# Designing a minibinder against the edge of a DUF3127 protein

How does a small protein hold on to a surface that mixes exposed backbone, greasy side chains and charges? Backbone groups need well-aligned hydrogen-bond partners, hydrophobic groups need cover, and charges are costly to bury without compensation. A binder has to manage all three with one fold.

Our target is a DUF3127 domain-containing protein from Flectobacillus, possibly just one domain of it. Every structure and binding outcome here is a computer prediction, with no measurement behind it.

Target sequence: MQKQTLNAKFVSATPVQLIGEKNTKVRTITVDITENPQYPNCPVFQLIGDRCAFGDQLRTGDEIKLEYVIEARNYTKDGENRTITNLNVLNIFRTALTSLSLPNQTQPEPEEIF

Starting binder, 63 residues: GPLPERFYSANVRLKSGKEFALINFSYAQTEDELRRFIAKHAFDIPPSDLRILSYSYRDVPNQ

The predicted pose of the binder on its target:
Amino acid sequence: MQKQTLNAKFVSATPVQLIGEKNTKVRTITVDITENPQYPNCPVFQLIGDRCAFGDQLRTGDEIKLEYVIEARNYTKDGENRTITNLNVLNIFRTALTSLSLPNQTQPEPEEIF
Amino acid sequence: GPLPERFYSANVRLKSGKEFALINFSYAQTEDELRRFIAKHAFDIPPSDLRILSYSYRDVPNQ
């Protein structure tokens, strides 16, 4: 899968929702990549599973670098061809100058028996 | 066996003296691997220009 990158400002995240039989966590984030203020450009990216954690850790205005893949499904409904295209996030690197602790993190241990 | 992906939190310092608080997923298993990963993917700089000040993680998907 070809990886893409994008520099943007974080805008917002939707709440986590559970979908499908496996209760997969899903949420979306909106980012701002506007170059001309007359033509706002704020695309939406999908966070799946453990990637949903990014939505809890980012703040509006954070400068970020997204890594993502474009994934599309093509299907036919009522005789018409339809496509759903998702921008699925692989990673987000926040480039803001802050110190944050994530919940439920393991701190590094000495390599073996201490 | 396959190495787990990890969700990292790291505080780093660049050669310029600027500090960053980063979160990211990586297959890195050691501090040196994490440093190389962050230098390449977040900043596109040589690893020698980046220092890990502190970090923590959780394993994925075992978490």

At the start, the binder's second strand makes backbone hydrogen bonds from Ala21 to target Arg94 and from Phe25 to target Asn91. The binder's helix covers target Phe93, while binder Phe7, Ile23 and Phe25 gather around target Phe54. Salt bridges join binder Glu5 to target Arg51 and binder Arg58 to target Asp50.

Each mutant is made from the best design so far and compared with it. All changes are in the binder.

## Around target Phe93 and beyond

Q: Do F37H, A42L and R58W together make this a weaker binder?

A: Yes, it is predicted to be far weaker, and no reliable complex emerges. In the parent, helix residues Phe37 and Ala42 rest on target Phe93, and third-strand Arg58 pairs with target Asp50. The mutant makes the cover over Phe93 more polar and bulkier while removing a salt bridge. Any of these could be responsible.

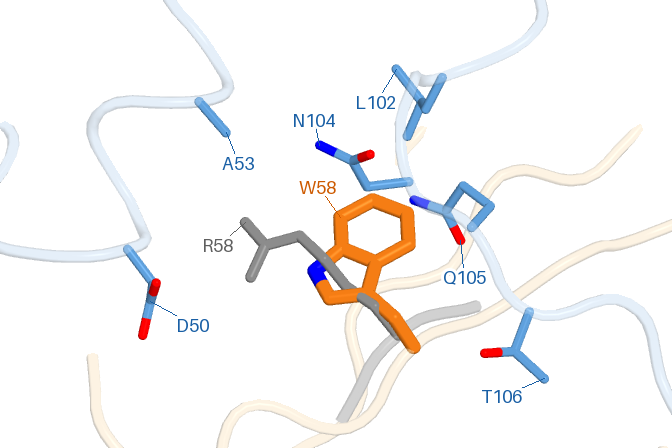
R58W laid onto the earlier pose near target Asp50 and Ala53, with the old side chain gray, the new one orange and target residues blue. Here and below, any dashes link polar atoms that lie close in one sampled model; the text counts only contacts that most of the models share.

Q: Which way does binding move with F7Y and N24F?

A: Upward: predicted binding improves. On the first strand, binder Tyr7 keeps phenylalanine's contacts with target Ala53 and Phe54 and adds target Leu102. On the second, Phe24 replaces a polar amide against target Phe93, plausibly a better match for that ring. Binder Phe20 loses target Leu97, but the pair wins overall and both changes carry forward.

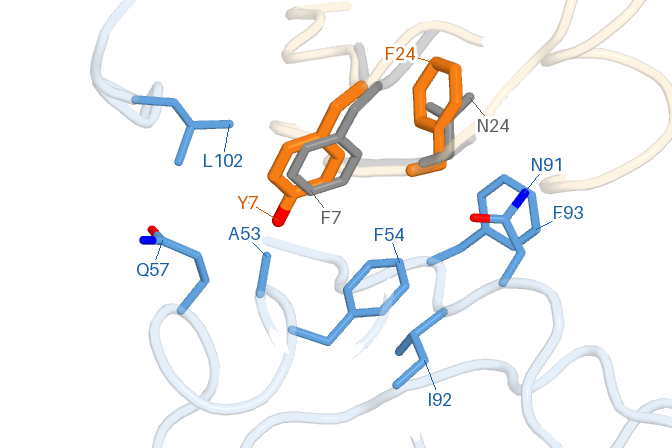
F7Y and N24F with target Ala53, Phe54, Phe93 and Leu102.

Q: Should we expect the L22R and F37K mutant to bind worse than the best design so far?

A: Yes, far worse, with no dependable pose. Binder Leu22, on the second strand, only grazed target Arg94, and an arginine there could repel it. Lys37 puts a charge where a ring covered target Phe93. Both look unfavorable, though their effects cannot be separated.

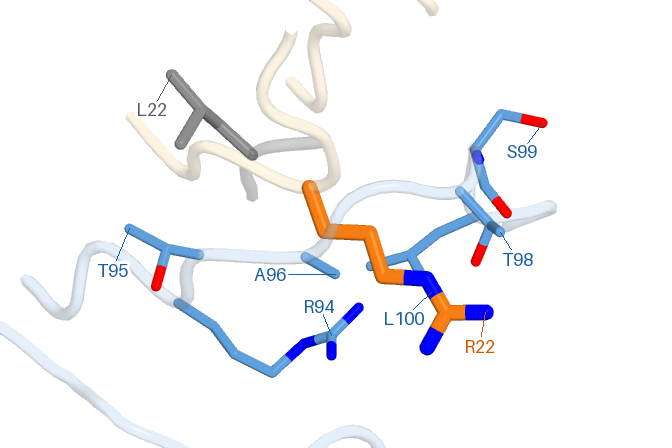
L22R laid onto the earlier pose near target Arg94, Thr95 and Ala96.

Q: Do N11T and Y55F weaken binding?

A: No, predicted binding is about unchanged. Binder Asn11, on the first strand, brushed target Ser99, and Tyr55, on the third, lay against target Pro108. Neither replacement keeps a steady contact, and binder Ile23 leaves target Phe54 as the pose shifts. These contacts seem dispensable, but with no gain the changes are dropped.

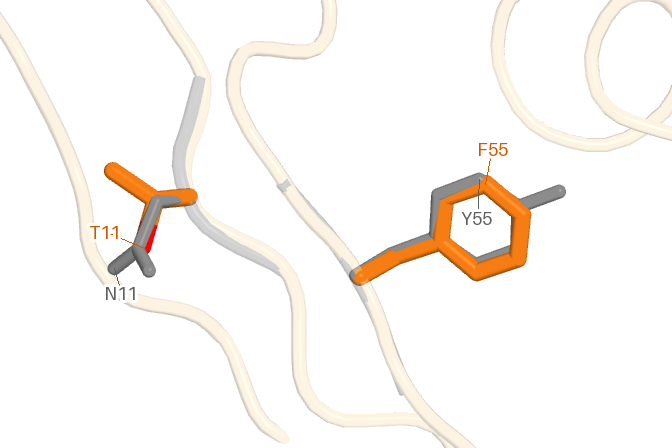
Y55F and N11T, with the old binder laid onto the new pose and no target residue near enough to draw.

Q: In which direction do H41K and A42L take binding?

A: Downward: modelled binding deteriorates. Binder His41 hydrogen-bonded to target Glu67 and made a backbone hydrogen bond with target Lys65. Lys41 forms a salt bridge with Glu67, but loses the Lys65 bond and approaches the like charge of target Lys3. Both new side chains still meet target Phe93. The pose shifts, and new contacts from binder Tyr7 to target Gln57 and binder Glu19 to target Leu100 evidently do not compensate.

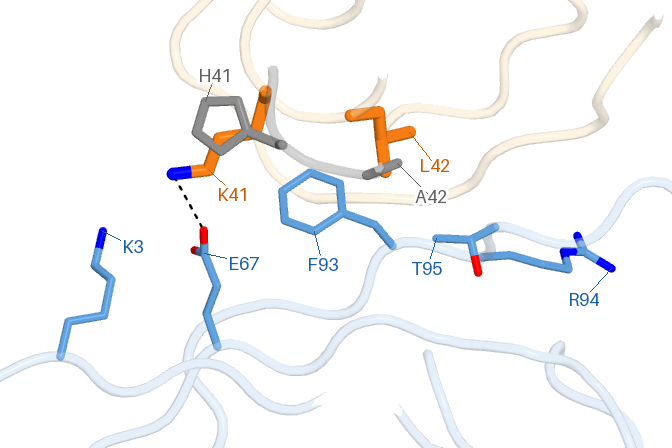
H41K and A42L with target Lys3, Glu67 and Phe93.

## The second strand and its neighbors

Q: Is the K18R, F20I and I23F mutant expected to bind worse than the best design so far?

A: No, it should bind better. All these positions lie on the binder's second strand. Arg18 skims target Ala96 and Leu97, where lysine had no steady partner. Ile20 trades phenylalanine's packing on target Thr95 for light contact with Arg94 and Ala96. Phe23 keeps target Gln57 but gives up Phe54, Leu100 and Leu102.

Those contacts alone hardly explain a gain. The pose shifts and binder Leu22 settles against target Arg94, so the strand may simply sit better. All three changes stay.

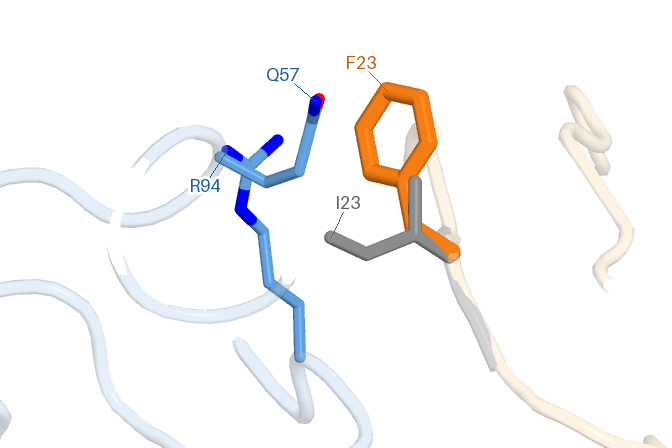
I23F near target Gln57 and Arg94, with the old binder laid onto the new pose.

Q: Do Y7F, F37Q and K40D make a weaker binder?

A: Yes, the prediction is weaker. Binder Phe7 meets target Ala53 and Phe54 just as tyrosine did. In the helix, Gln37 only brushes target Asn91 and Phe93, and Asp40 loses lysine's faint contact with target Lys65. Uncovering Phe93 is a likely cause, consistent with the earlier mutants that put polar residues at binder position 37.

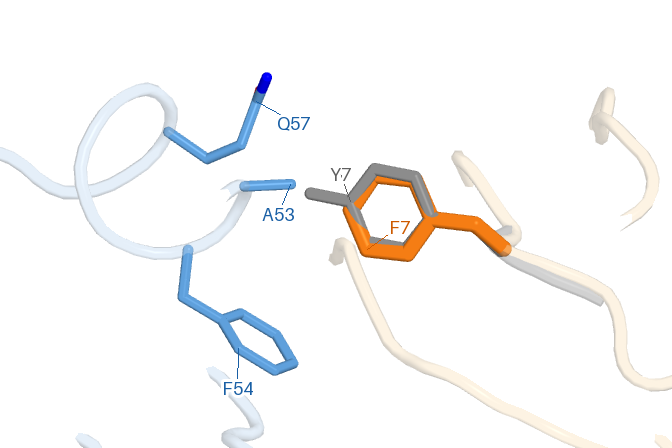
Y7F near target Ala53, Phe54 and Gln57, with the old binder laid onto the new pose.

Q: What direction does binding take with L14F?

A: Upward: computed binding improves, and the change is kept. Neither leucine nor phenylalanine at this first-strand position contacts the target steadily. Yet binder Ile20 now packs against target Arg94, Thr95 and Ala96. The larger ring may support the neighboring strand from within the binder.

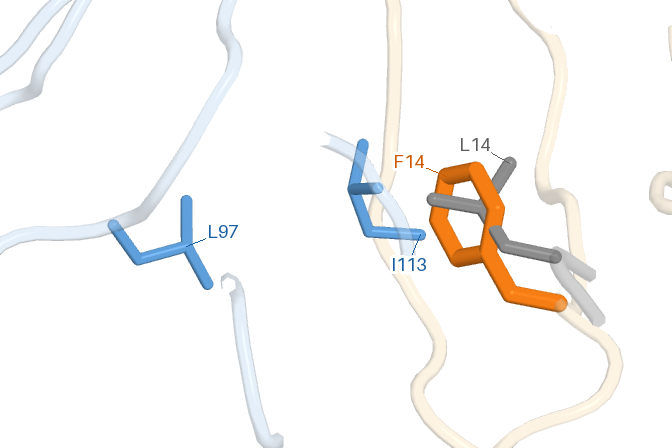
L14F with target Leu97 and Ile113.

## The strand pairing and target Phe54

Q: Should R18V, A21W and F25V bind worse than the best design so far?

A: Yes, far worse in the prediction, which finds no convincing pose. By now binder Arg18 hydrogen-bonds to the backbone of target Thr95, something valine's side chain cannot do. Trp21 adds bulk where the binder's backbone bonds to target Arg94. Val25 removes the ring lying against target Asp50, Arg51 and Phe54. The strand is disturbed along its length, so no single change takes the blame.

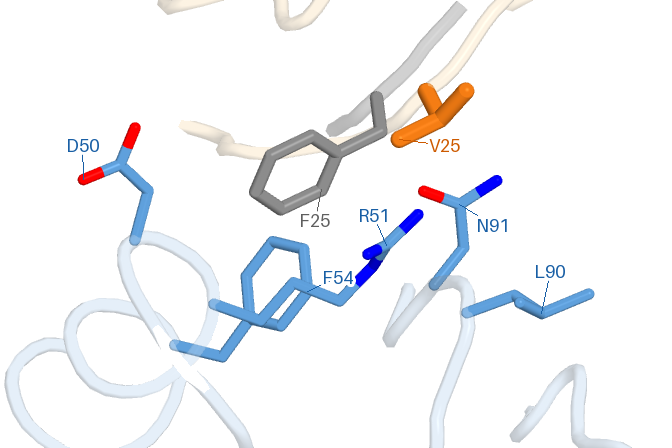
F25V with target Asp50, Arg51, Phe54 and Asn91.

Q: Do F25D and H41N weaken the binder?

A: Yes, predicted binding is far weaker, again without a credible complex. Binder Asp25 would put a carboxylate beside target Asp50 and Phe54, inviting repulsion and a cost for shedding water, even with target Arg51 nearby. Asn41 also removes a ring from target Phe93.

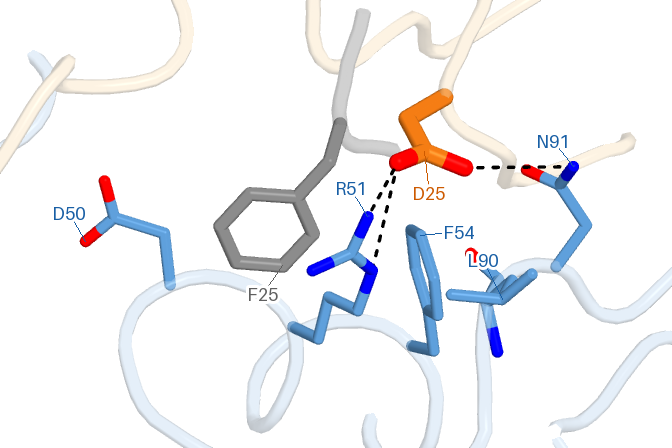
F25D with target Asp50, Arg51 and Phe54.

Q: Which way do A21S and F25L move binding?

A: Downward, by a large predicted margin. Binder Leu25 keeps target Phe54 and the backbone bond to Asn91, but no longer packs on Asp50 or Arg51. Ser21 loses the backbone bond to target Arg94. As the pose shifts, binder Ile20 and Leu22 leave Arg94, and binder Phe43 leaves target Thr95. Even conservative-looking changes can apparently loosen this pairing.

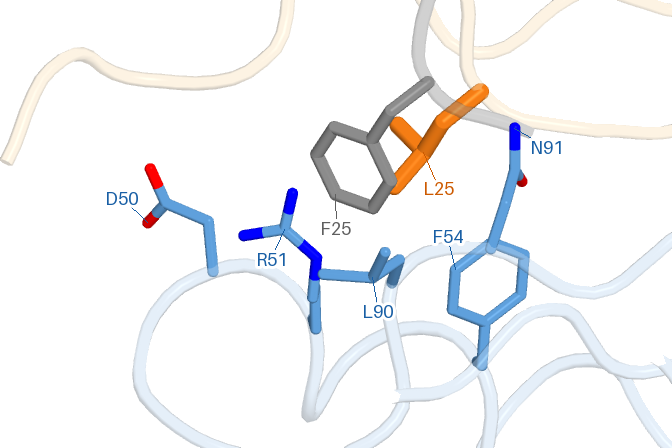
F25L with target Asp50, Arg51, Phe54 and Asn91.

## Between target Gln57 and Arg94

Q: Would we expect R18K and F23R to bind worse than the best design so far?

A: Yes, worse. Binder Lys18 exchanges the hydrogen bond to target Thr95 for contact with Leu100. Binder Phe23 packed on target Gln57 and Arg94, whereas Arg23 only grazes Phe54, Gln57 and Ile92, perhaps avoiding Arg94's positive charge. In the shifted pose, binder Tyr7 gains a hydrogen bond to Gln57 but leaves target Ala53, and binder Ile20 loses Arg94 and Thr95.

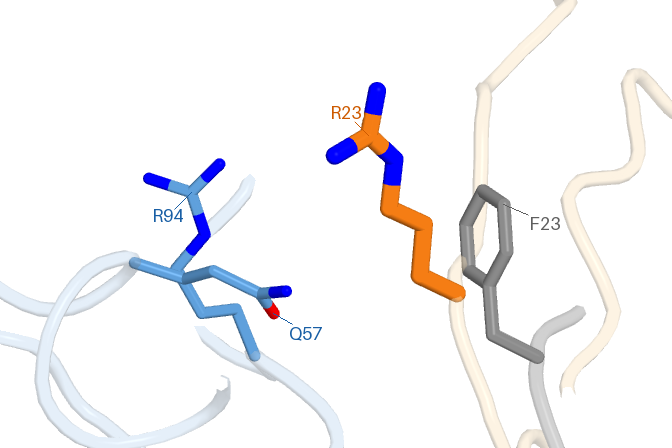
F23R with target Gln57 and Arg94.

Q: Do Y7F, S16D and F23R make a weaker binder?

A: Yes, a far weaker one is predicted. Binder Arg23 again fails to replace the ring, this time meeting target Phe114 at the chain's end. Binder Phe7 loses target Ala53, and loop position 16 has no steady partner before or after. The pose moves, taking binder Ile20 off target Arg94, Thr95 and Ala96. The larger loss could reflect either of the changes accompanying F23R.

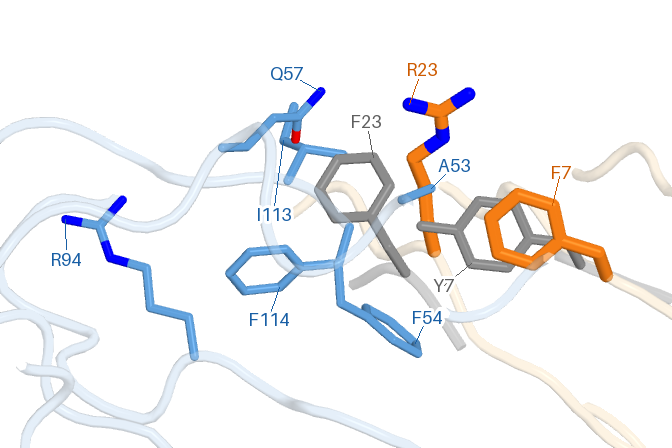
F23R and Y7F with target Ala53, Gln57, Arg94 and Phe114.

## The rim and the strand beside it

Q: What is the direction of any shift in binding with F14W?

A: Downward: predicted binding deteriorates. Binder Trp14 has no steady target contact either, but the pose shifts. Binder Ile20 loses target Thr95 and Ala96, and binder Phe43 loses Thr95. Since phenylalanine outperforms both leucine and tryptophan, position 14 seems to need a particular size and shape.

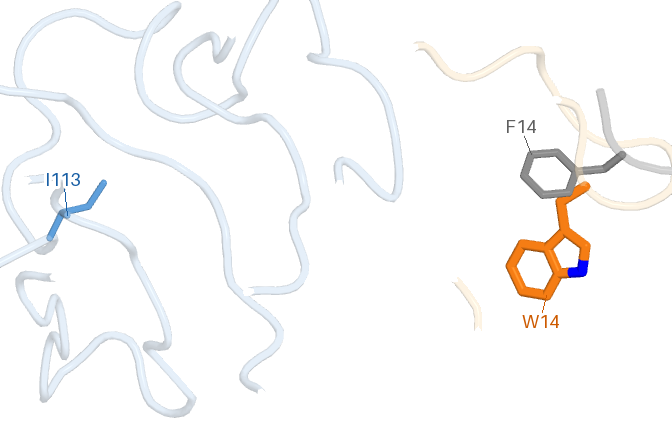
F14W with target Ile113.

Q: Should the E5Y and H41R mutant bind worse than the best design so far?

A: No, it is predicted to bind about the same, and is not kept. In the binder's opening loop, Tyr5 swaps a salt bridge with target Arg51 for glancing contact with Arg51 and Leu90. Arg41 bridges to target Glu67 and approaches Lys3, as lysine did, but keeps the Lys65 backbone bond along with the Phe93 contact. Binder Phe23 leaves target Arg94 as the pose shifts. Gains and losses may cancel.

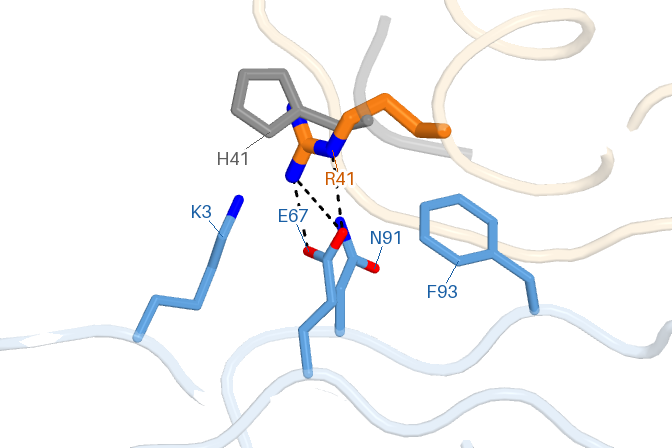
H41R with target Lys3, Glu67 and Phe93.

Q: Does E19R weaken binding?

A: No, modelled binding is essentially unchanged, so the change is left behind. Binder Glu19, on the second strand, had no steady partner, while Arg19 forms a salt bridge with target Glu109. The pose shifts, and binder Lys15 and Arg51 reach target Phe114. These additions all involve the target's tail, which may be too mobile or exposed to repay them.

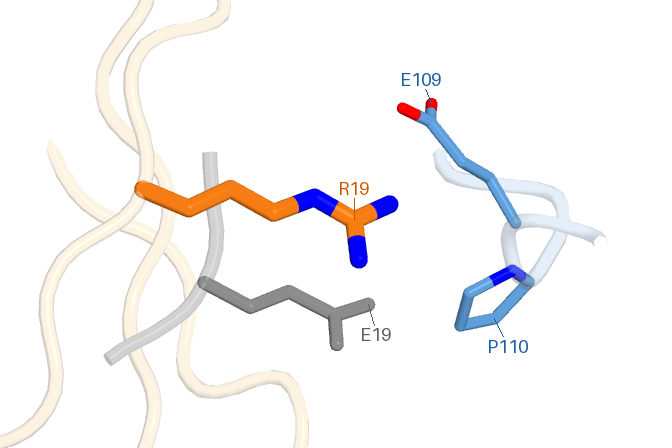
E19R with target Glu109 and Pro110.

Q: Which way does F23L move binding?

A: Downward, and the predicted drop is large. Binder Leu23 retains target Gln57 but loses Arg94, and in the shifted pose binder Ile20 comes off target Arg94, Thr95 and Ala96. This single change shows that hydrophobicity alone is insufficient here. The ring's reach and flat face probably help hold the strand in place.

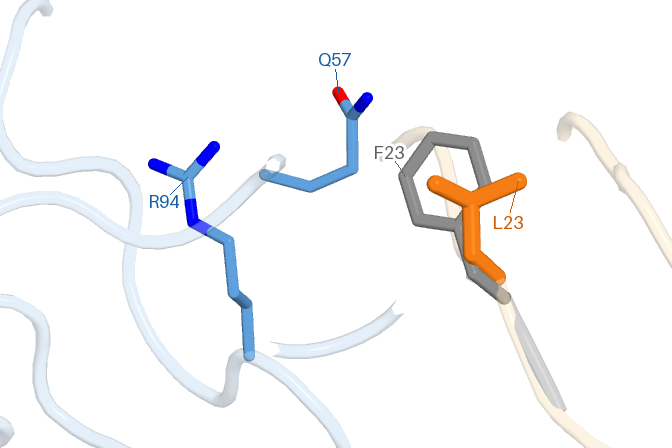
F23L with target Gln57 and Arg94.

Q: Is S16V expected to bind worse than the best design so far?

A: Yes, worse. Neither side chain steadily contacts the target, yet binder Ile20 again loses target Arg94, Thr95 and Ala96. Position 16 lies in the loop leading into the second strand, where a branched valine may suit the turn less well than serine.

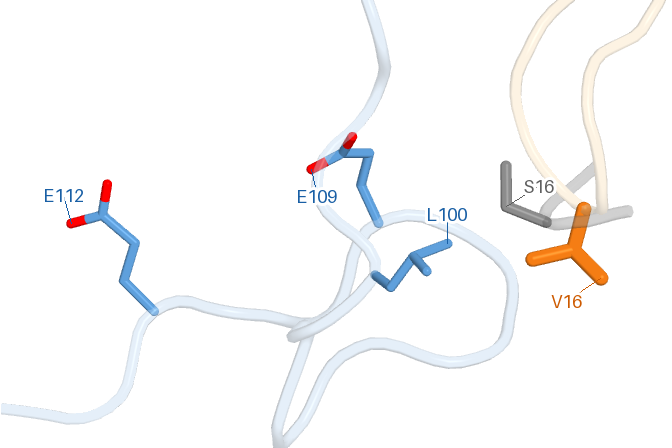
S16V with target Leu100, Glu109 and Glu112.

## What this target wants

The best design overall carries F7Y, L14F, K18R, F20I, I23F and N24F. It has a confidently modelled interface and is predicted to bind far better than the starting binder.

Final sequence: GPLPERYYSANVRFKSGREIALFFFSYAQTEDELRRFIAKHAFDIPPSDLRILSYSYRDVPNQ

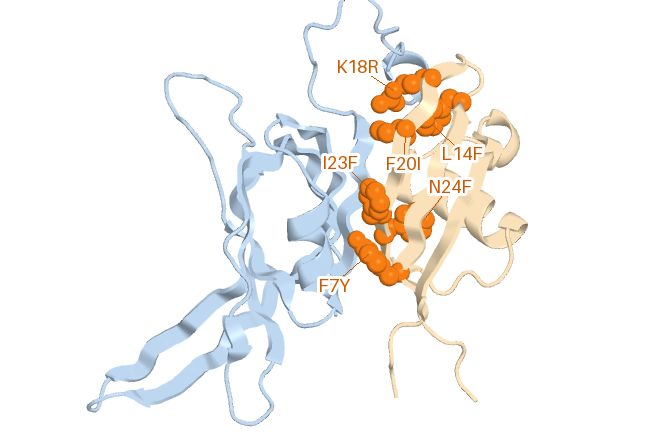
The final complex, with the target pale blue, the binder pale orange and side chains that differ from the start shown as orange spheres.

The predictions favor a well-seated second strand, with backbone bonds from binder Ala21 and Phe25 to target Arg94 and Asn91. They favor phenylalanine at binder position 23, against target Gln57 and Arg94, where leucine falls far short. Phe25 also appears important against target Asp50, Arg51 and Phe54, although it was only replaced alongside other changes.

Around target Phe93, the favored design offers rings at binder positions 24, 37 and 41, with a small Ala42. Binder Tyr7 covers target Ala53, Arg18 bonds to target Thr95, and the salt bridges from binder Glu5 and Arg58 remain. Binder Phe14 and Ser16 seem to help indirectly, by keeping Ile20 against target Arg94 through Ala96.

The predictions argue against polar replacements at binder position 37, smaller or charged residues at 23 and 25, and tryptophan at 14 or valine at 16. Extra contacts with the target's tail bring no clear predicted gain, while every mutant that pulls Ile20 off the target strand fares worse.